# Substitutions in a minibinder against a DUF924 protein

The target was a DUF924 domain-containing protein from an unclassified Endozoicomonas.

Target sequence: MKSFQEVLGFWFEGEPLGNLQMSRWWKKSEAQDQQIRNQFADLPEAIESGECDEWLESAEGRLAAIIVLDQFPRNMFRGDPRSFQYDHTALTISRAGVELGQLDQLTELQQAFFVMPFMHSESLEDQERCVRLFESILGGAGDGYQQYLAGSLDFAVKHRDIVARFGRFPHRNSLLGRESTDEELSFLQQPGSSF

Starting minibinder, 90 residues: SLEDEVREAFEDYARRLGGKPEEDLGTLSVASLFFLLMQILEESGLSEDDKDEVFDDVFDGLFEVAKNANDKITFEKFFELYEDAVEKVQ

Structure prediction before any mutation:
Amino acid sequence: MKSFQEVLGFWFEGEPLGNLQMSRWWKKSEAQDQQIRNQFADLPEAIESGECDEWLESAEGRLAAIIVLDQFPRNMFRGDPRSFQYDHTALTISRAGVELGQLDQLTELQQAFFVMPFMHSESLEDQERCVRLFESILGGAGDGYQQYLAGSLDFAVKHRDIVARFGRFPHRNSLLGRESTDEELSFLQQPGSSF
Amino acid sequence: SLEDEVREAFEDYARRLGGKPEEDLGTLSVASLFFLLMQILEESGLSEDDKDEVFDDVFDGLFEVAKNANDKITFEKFFELYEDAVEKVQ
């Protein structure tokens, strides 16, 4: 089973906001999805079951747990409802870490991933907190990160606006077997409905 | 038009973070343009497979341009990469 340092070494490999790092985070790649399955497939259940609770004692360990629960399922189970199966636990772990003051111990890019579970919540309260968290992260950001984090905040606002309107993310309805309302169906035909 | 909307968003980001006069076209880093690219792809009407292909092409092209431009990319270069990538999938 990989350590939290190995998780972070993988996820933040390369120069900050460089090609390797940004490609790892945002490009769809079956080769990378398989790499994540091969190296980390046992971690989501281990963290969910409490086998890695010592990770939560530090900001970096908690960040790694968040990434394993919030990000890796989206790689390992792409196109499958299991992509979201750990979102609630990731959010619980993130919220607790924010309340413990761990966020301020991390770099700006680490902070963005630390709070990402709030952006994935279908709760308006969590979404509004996500916007406030990204505002704070941007306000403390160094010059090299301000433009990227401004875009991250804009993305958080767009997520919040959708949940404010519908109480959920309509683009997940088909995958989750949820029947869309007429208003949601109309929205889903518009540009920008699914990020 | 889509080009006008993307130009406005691009210039707004550049003004907020770059401090350039309103008459000047600003520049953005590749990392900054990531979010604009995602937004215009979702607004494009392309299939999911085509959006993924356009994303990969533009994203790689942006990093290549950035090497020769000190990571300062104009709207014209960004949108040229986007339009060329879209043409390839149509």
């Amino acid at each position: 089973m990989k350590s939290f340092q190995e998780v972070l070494g993988f996820w933040f490999e390369g120069e900050p906001l460089g090609n390797l790092q940004m490609s790892r985070w945002w490009k769809k790649s079956e080769a990378q999805d398989q790499q994540i399955r091969n190296q980390f497939a046992d971690l989501p259940e281990a963290i969910e079951s409490g086998e890695c609770d010592e990770w939560l004692e530090s900001a970096e360990g908690r960040l790694a747990a968040i990434i394993v629960l919030d990000q890796f399922p989206r790689n390992m189970f792409r196109g499958d409802p299991r992509s979201f199966q750990y979102d609630h636990t990731a959010l619980t772990i993130s919220r607790a870490g924010v309340e413990l003051g761990q966020l301020d111990q991390l770099t700006e890019l680490q902070q963005a991933f630390f709070v990402m579970p709030f952006m994935h919540s279908e709760s308006l309260e969590d979404q509004e907190r996500c916007v406030r968290l990204f505002e704070s992260i941007l306000g403390g950001a160094g010059d090299g990160y301000q433009q990227y984090l401004a875009g991250s905040l804009d993305f958080a606002v767009k997520h919040r606006d959708i949940v404010a309107r519908f109480g959920r993310f309509p683009h997940r309805n088909s995958l989750l077997g949820r029947e869309s309302t007429d208003e949601e169906l109309s929205f889903l035909q518009q540009p920008g409905s699914s990020f | 038009s889509l080009e006008d909307e993307v130009r406005e968003a691009f210039e707004d980001y550049a003004r907020r973070l770059g401090g350039k006069p309103e008459e000047d076209l600003g520049t953005l880093s590749v990392a900054s343009l990531f979010f604009l690219l995602m937004q215009i792809l979702e607004e494009s009407g392309l299939s999911e497979d085509d959006k993924d292909e356009v994303f990969d092409d533009v994203f790689d092209g942006l990093f290549e341009v950035a090497k020769n431009a000190n990571d300062k990319i104009t709207f014209e270069k960004f949108f040229e990469l986007y339009e060329d990538a879209v043409e390839k999938v149509q």

On the target, the site comprised the helical residues Met22 and Trp26 with the adjoining Lys27 and Lys28, a helical stretch from Gln147 to Lys158, and a loop from Pro191 to Phe195. The binder laid helix 2 across the middle, with helix 3 against the segment from Gly18 to Lys28 of the target and helix 1 beside target Gln147 and Ala150.

All structures and binding effects here were computed, not measured, and may be mistaken. Each variant was compared with the parent sequence, meaning the best design at that point.

## 1. Leu17Pro

Leu17Pro was predicted to have no real effect on binding. The binder's leucine, in helix 1, had rested against target Gln147 and Ala150, whereas proline only grazed Gln146 and Gln147. New contacts may have compensated: binder Arg16 hydrogen-bonded to the target's Ala150 backbone, and binder Ala31 met target Met22. The substitution was not kept.

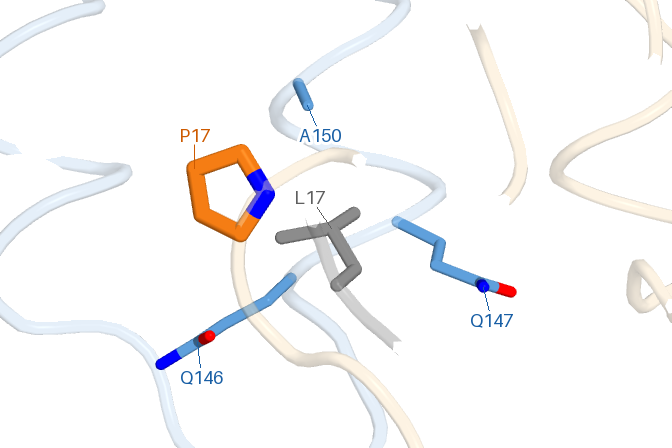
Leu17Pro, with the old side chain in gray, the new one in orange, and target Gln146, Gln147 and Ala150 in blue. These views use one predicted model apiece and draw its polar contacts as dashes; the discussion ignores those that don't recur across predictions.

## 2. Glu43Asp

Put simply, Glu43Asp left the modelled binder sticking about as tightly as before. Glutamate in helix 2 had leaned on target Pro191, and the shorter aspartate scarcely reached Pro191 or Gly192, suggesting that this contact contributed little. The parent sequence kept Glu43.

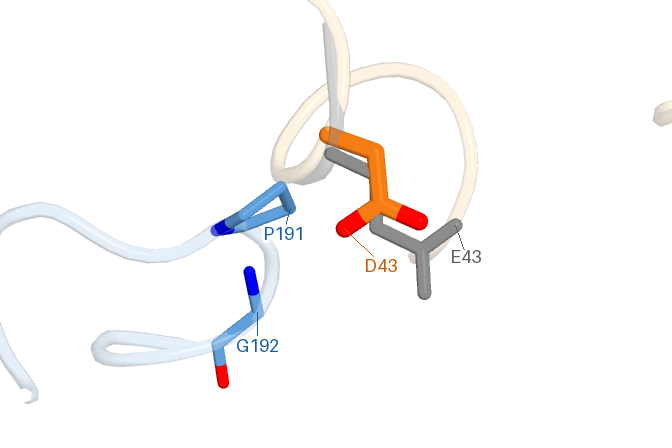
Glu43Asp beside target Pro191 and Gly192.

## 3. Phe55Tyr

Phe55Tyr appeared to impair predicted binding. The helix 3 phenylalanine had lain against target Trp26 and Lys27; tyrosine held only the lysine, although binder Ala31 gained contact with target Met22. A hydroxyl is costly to bury without a partner and may have shifted the ring off Trp26. Phe55 stayed.

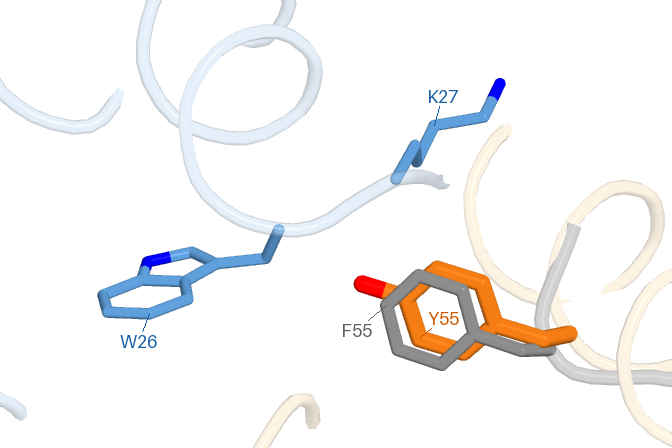
Phe55Tyr with target Trp26 and Lys27.

## 4. Asp56Tyr

With Asp56Tyr, the binder was expected to bind worse. Aspartate in helix 3 had touched target Lys27, and tyrosine reached Lys28 as well. However, binder Phe55 lost target Lys27, and binder Phe59 lost target Ser23. The ring probably disturbed its neighbours, and it also removed a negative charge beside the lysines. Asp56 was retained.

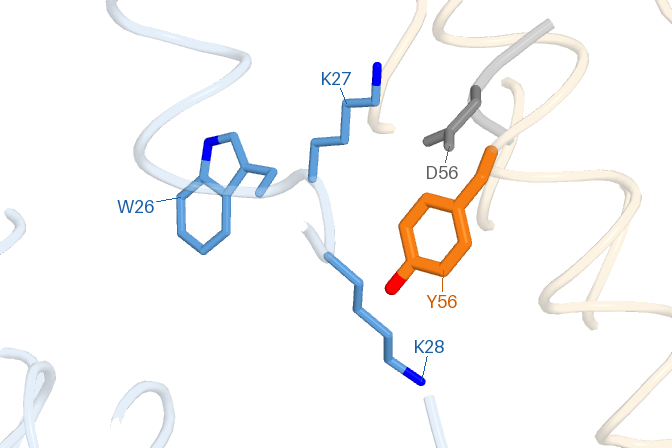
Asp56Tyr near target Trp26, Lys27 and Lys28.

## 5. Ser32Gln

Ser32Gln seemed to diminish computed affinity sharply. The helix 2 serine had hydrogen-bonded to target Gln147; glutamine still touched that residue but made no such bond. Across the interface, binder Asp52 lost its salt bridge to target Lys28, and binder Phe59 left target Ser23 and Lys27. A longer side chain in a close approach may have displaced the whole binder. Ser32 stayed.

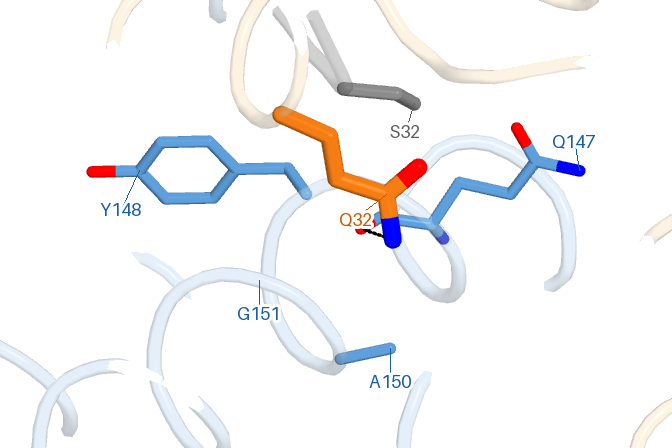
Ser32Gln facing target Gln147, Tyr148, Ala150 and Gly151.

## 6. Gly18Arg

Once Gly18Arg was introduced, the predicted interaction persisted at much the same strength. The binder's glycine, in helix 1, had only brushed target Gln147. Arginine lay along target Gln146 and hydrogen-bonded to the Ala141 backbone, but the cost of ordering a long side chain may have cancelled the benefit. It was not carried forward.

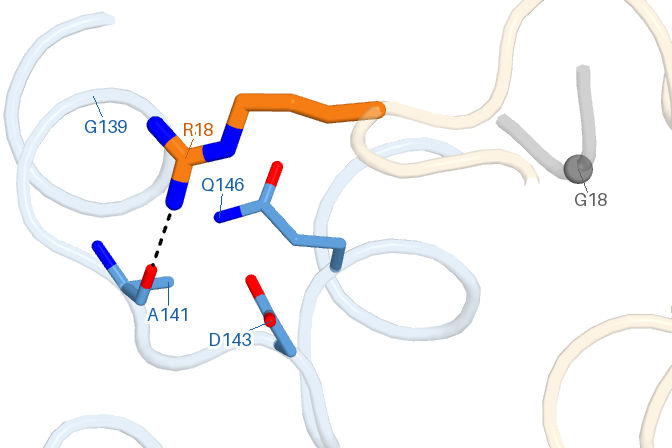
Gly18Arg, with the old binder superimposed on the new pose, near target Gly139, Ala141, Asp143 and Gln146.

## 7. Phe34Trp

Phe34Trp weakened predicted binding. Both rings, projecting from helix 2, contacted target Met22 and Trp26, and binder Ala31 gained contact with Met22. The contacts alone did not explain the decline, though the larger indole may have crowded this central position. The variant was set aside.

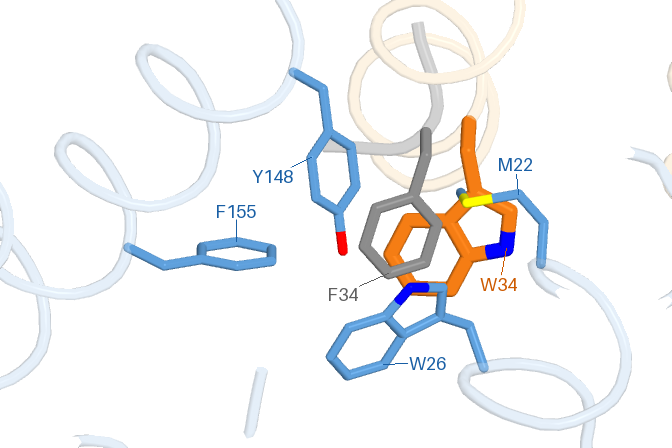
Phe34Trp among target Met22, Trp26, Tyr148 and Phe155.

## 8. Phe34Met

In short, Phe34Met made the modelled binder stick far more tightly. Methionine kept the contacts with target Met22 and Trp26, and binder Phe35 and Met38 now reached Trp26 too. Replacing a rigid ring with a slender, flexible chain probably let helix 2 settle around the tryptophan. This variant became the parent sequence.

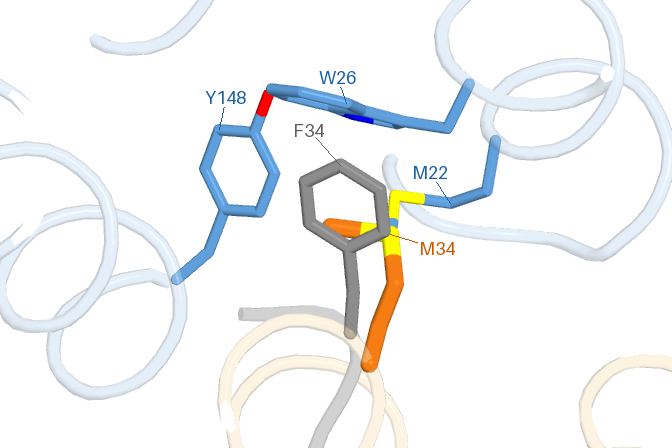
Phe34Met with target Met22, Trp26 and Tyr148.

## 9. Gly18Ala and Phe59Leu

Gly18Ala with Phe59Leu appeared to improve predicted binding. Alanine touched target Gln147, where glycine had made no consistent contact. In helix 3, leucine kept target Lys27 but gave up Met22 and Ser23. Binder Leu17 moved from target Ala150 to Asp154, binder Phe63 gained the target's Leu17, and binder Glu42 lost its backbone hydrogen bond to target Gly192.

Alanine may have steadied helix 1, or leucine may have eased the fit of helix 3, but their effects could not be separated. Both entered the parent sequence.

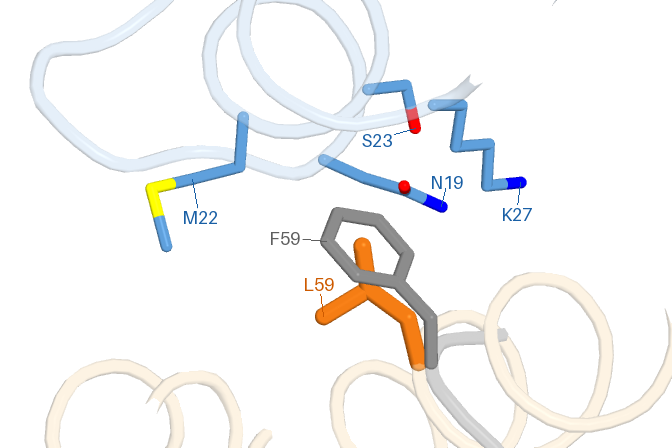
Phe59Leu beside target Asn19, Met22, Ser23 and Lys27.

## 10. Met38Val and Phe63Trp

With Met38Val and Phe63Trp, the binder was expected to bind far worse. Methionine had spanned target Trp26 and Phe155, while the shorter valine reached only Phe155. Tryptophan kept the phenylalanine's contacts with target Gly18, Asn19 and Met22 and added a hydrogen bond to Asn19, but lost target Leu17. Either loss of nonpolar contact could have been responsible, as could valine's modest helix propensity. Neither substitution was kept.

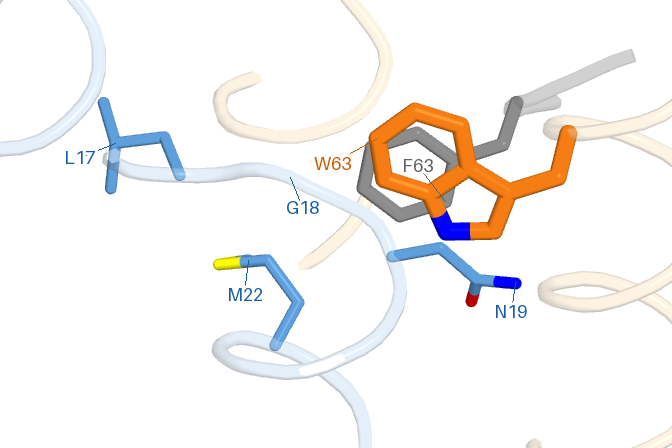
Phe63Trp against target Leu17, Gly18, Asn19 and Met22.

## 11. Gln39Arg and Phe63Val

Gln39Arg with Phe63Val seemed to diminish computed affinity greatly. Glutamine had hydrogen-bonded to target Lys158; arginine, positive like the lysine, found no lasting partner. Valine touched only target Asn19, abandoning Leu17, Gly18 and Met22. The binder's own Leu17 regained target Ala150. Charge repulsion and lost packing were both plausible causes, and the parent sequence was unchanged.

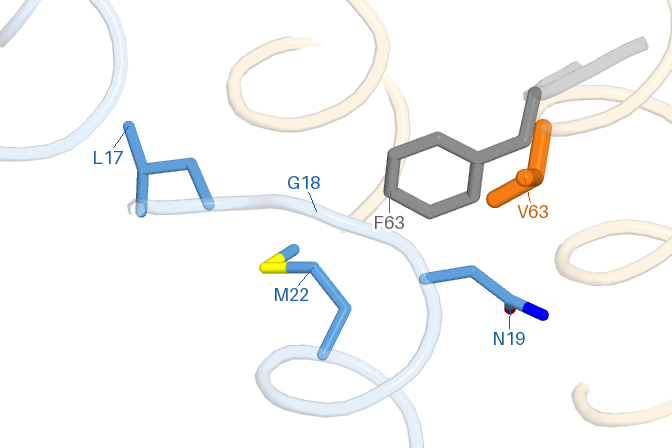
Phe63Val against target Leu17, Gly18, Asn19 and Met22.

## 12. Asp56Asn

After Asp56Asn, the modelled interaction was about as strong as before. Asparagine preserved the contact with target Lys27 and hydrogen-bonded to the Lys28 backbone, while binder Phe63 slipped off target Leu17. Taken with the tyrosine variant, this suggested that size mattered more than charge at position 56. Aspartate remained.

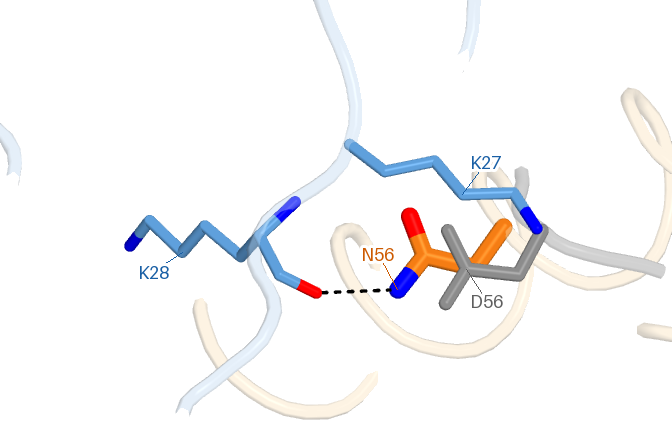
Asp56Asn beside target Lys27 and Lys28.

## 13. Leu17Val

Leu17Val improved predicted binding. The binder's leucine had touched target Asp154, and valine contacted Ala150 as well. Binder Glu42 recovered its backbone hydrogen bond to target Gly192 and both touched and hydrogen-bonded to Ser194, while binder Ala18 and Ser29 let go of target Gln147. The compact side chain may have allowed a shift toward the target's loop. Val17 joined the parent sequence.

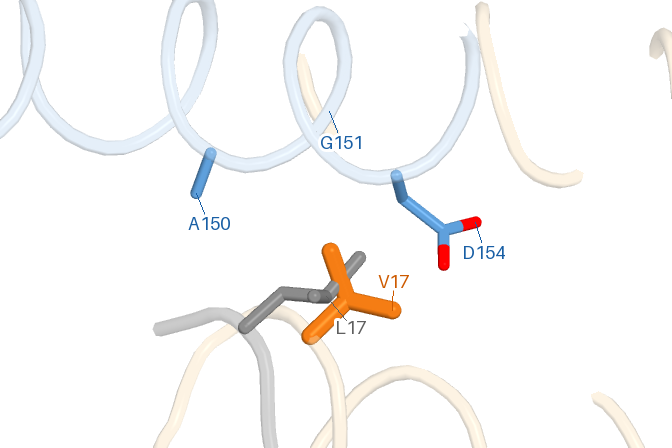
Leu17Val with target Ala150, Gly151 and Asp154.

## 14. Gln39Glu and Asp60Glu

Put simply, Gln39Glu with Asp60Glu left the predicted grip much as it was. Glu39 replaced a hydrogen bond to target Lys158 with a salt bridge, but sat near the like charge of target Asp154. Glu60 kept the salt bridge to target Lys27 and added a hydrogen bond to Asn19. Meanwhile, binder Glu42 lost its bonds to target Gly192 and Ser194. Gains and losses may have balanced, and neither substitution was adopted.

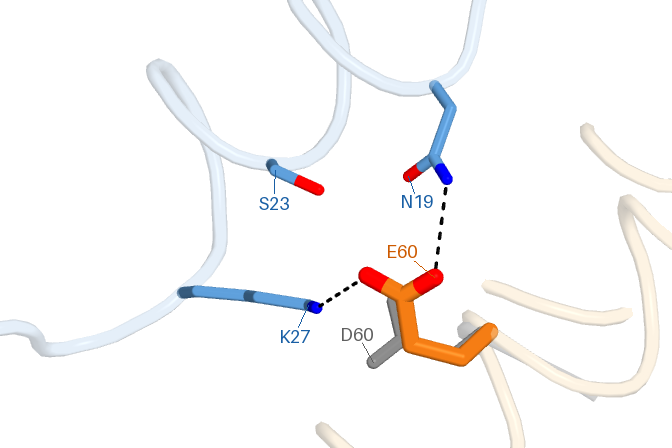
Asp60Glu near target Asn19, Ser23 and Lys27.

## 15. Val17His and Glu42Gln

Val17His with Glu42Gln appeared to impair modelled binding. Histidine kept target Ala150 but lost Asp154. Glutamine touched target Gly192 and bonded to the Ser194 backbone, but lacked glutamate's backbone bond to Gly192 and its contact with Phe195. Binder Gln39 also lost target Lys158, although binder Ser29 regained its bonds to target Gln147. Neither substitution could be blamed alone, and both were dropped.

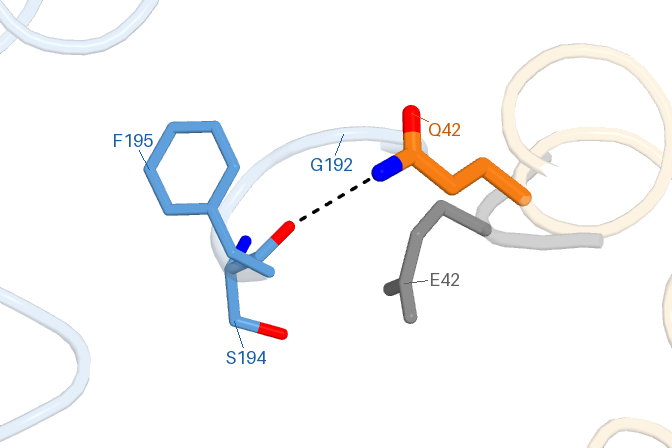
Glu42Gln beside target Gly192, Ser194 and Phe195.

## 16. Met34Gln

With Met34Gln, the binder was expected to bind about equally well. Glutamine contacted target Met22 and Trp26 just as methionine had, and binder Leu59 gained Met22. Since this polar chain of similar shape served while both aromatic rings had fared worse than methionine, the position seemed to reward slenderness and flexibility more than hydrophobicity. Met34 stayed.

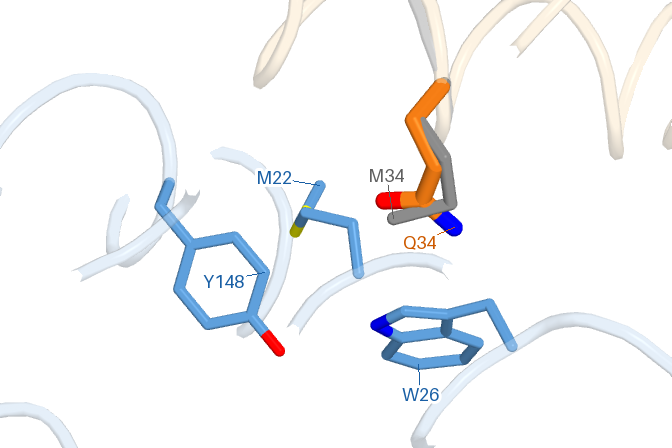
Met34Gln with target Met22, Trp26 and Tyr148.

## 17. Ala18Tyr and Asp60Phe

Ala18Tyr with Asp60Phe seemed to reduce predicted affinity severely. Where alanine had skimmed target Gln147, tyrosine bonded to its backbone and lay against it and Ala150; binder Ser29 also bonded to Gln147 again. Phenylalanine, however, forfeited the salt bridge to target Lys27 and hardly reached Asn19. That loss was a plausible cause, though no variant isolated it. The pair was not kept.

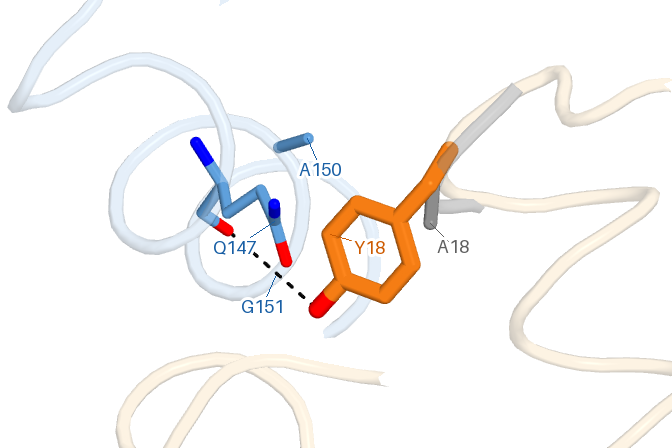
Ala18Tyr near target Gln147, Ala150 and Gly151.

## 18. Asp52Phe

Once Asp52Phe was introduced, the computed interaction held at about the same strength. The helix 3 aspartate had both touched target Lys28 and formed a salt bridge with it; phenylalanine kept only the packing. Either the bridge was worth little or contact with the lysine's aliphatic stem made up for it. Asp52 was retained.

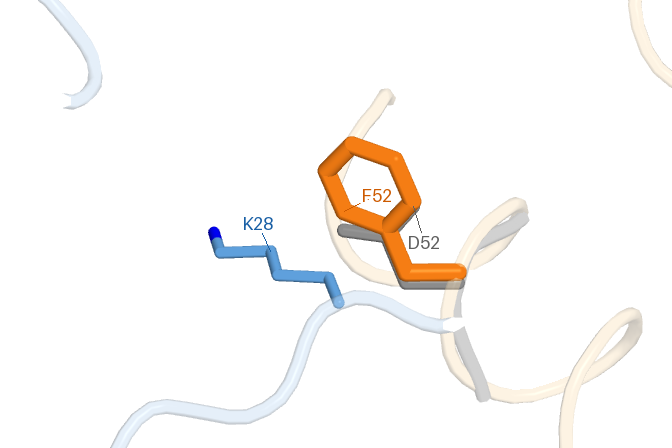
Asp52Phe beside target Lys28.

## What this target wants from a binder

The best design carried Leu17Val, Gly18Ala, Phe34Met and Phe59Leu. It was predicted to bind far better than the start, and its interface was modelled with confidence.

Final sequence: SLEDEVREAFEDYARRVAGKPEEDLGTLSVASLMFLLMQILEESGLSEDDKDEVFDDVLDGLFEVAKNANDKITFEKFFELYEDAVEKVQ

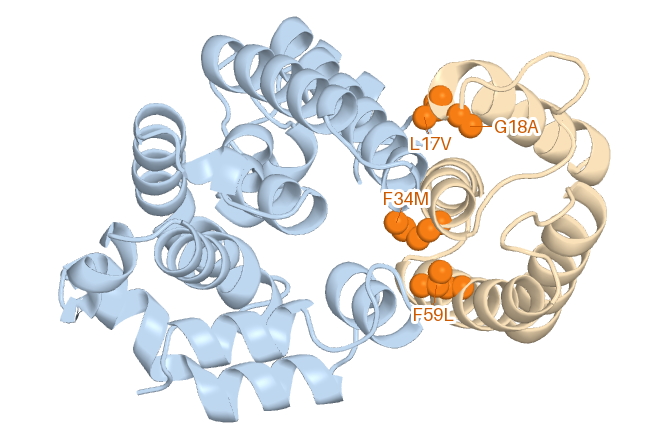
The final complex, with the target in pale blue, the binder in pale orange and the side chains that differ from the start as orange spheres.

At the centre, the predictions favored a helix 2 fitted closely around target Trp26 and Phe155. That meant a flexible, unbranched methionine or glutamine at binder position 34, accompanied by Met38 and by Phe35, which was never varied and also touched target Tyr148, Gly151 and Ser152. They favored the small Ser32 for its bond to target Gln147, and phenylalanine over tyrosine at position 55. Binder Phe63 covered target Leu17, Gly18, Asn19 and Met22, although the case for it, as for Met38, rested on paired substitutions.

Around this core, the favored binder had a compact valine at 17, a small polar residue at 56, and Ala18 together with Leu59. It kept Gln39, Glu42 and Asp60 as polar partners for target Lys158, the Gly192 loop and Lys27, respectively, though none was tested alone. Binder positions 43 and 52 tolerated the changes tried. The predictions argued against aromatic bulk at 34 or 56, against lengthening Ser32 to glutamine, and against trading contact with target Trp26 for new contacts elsewhere.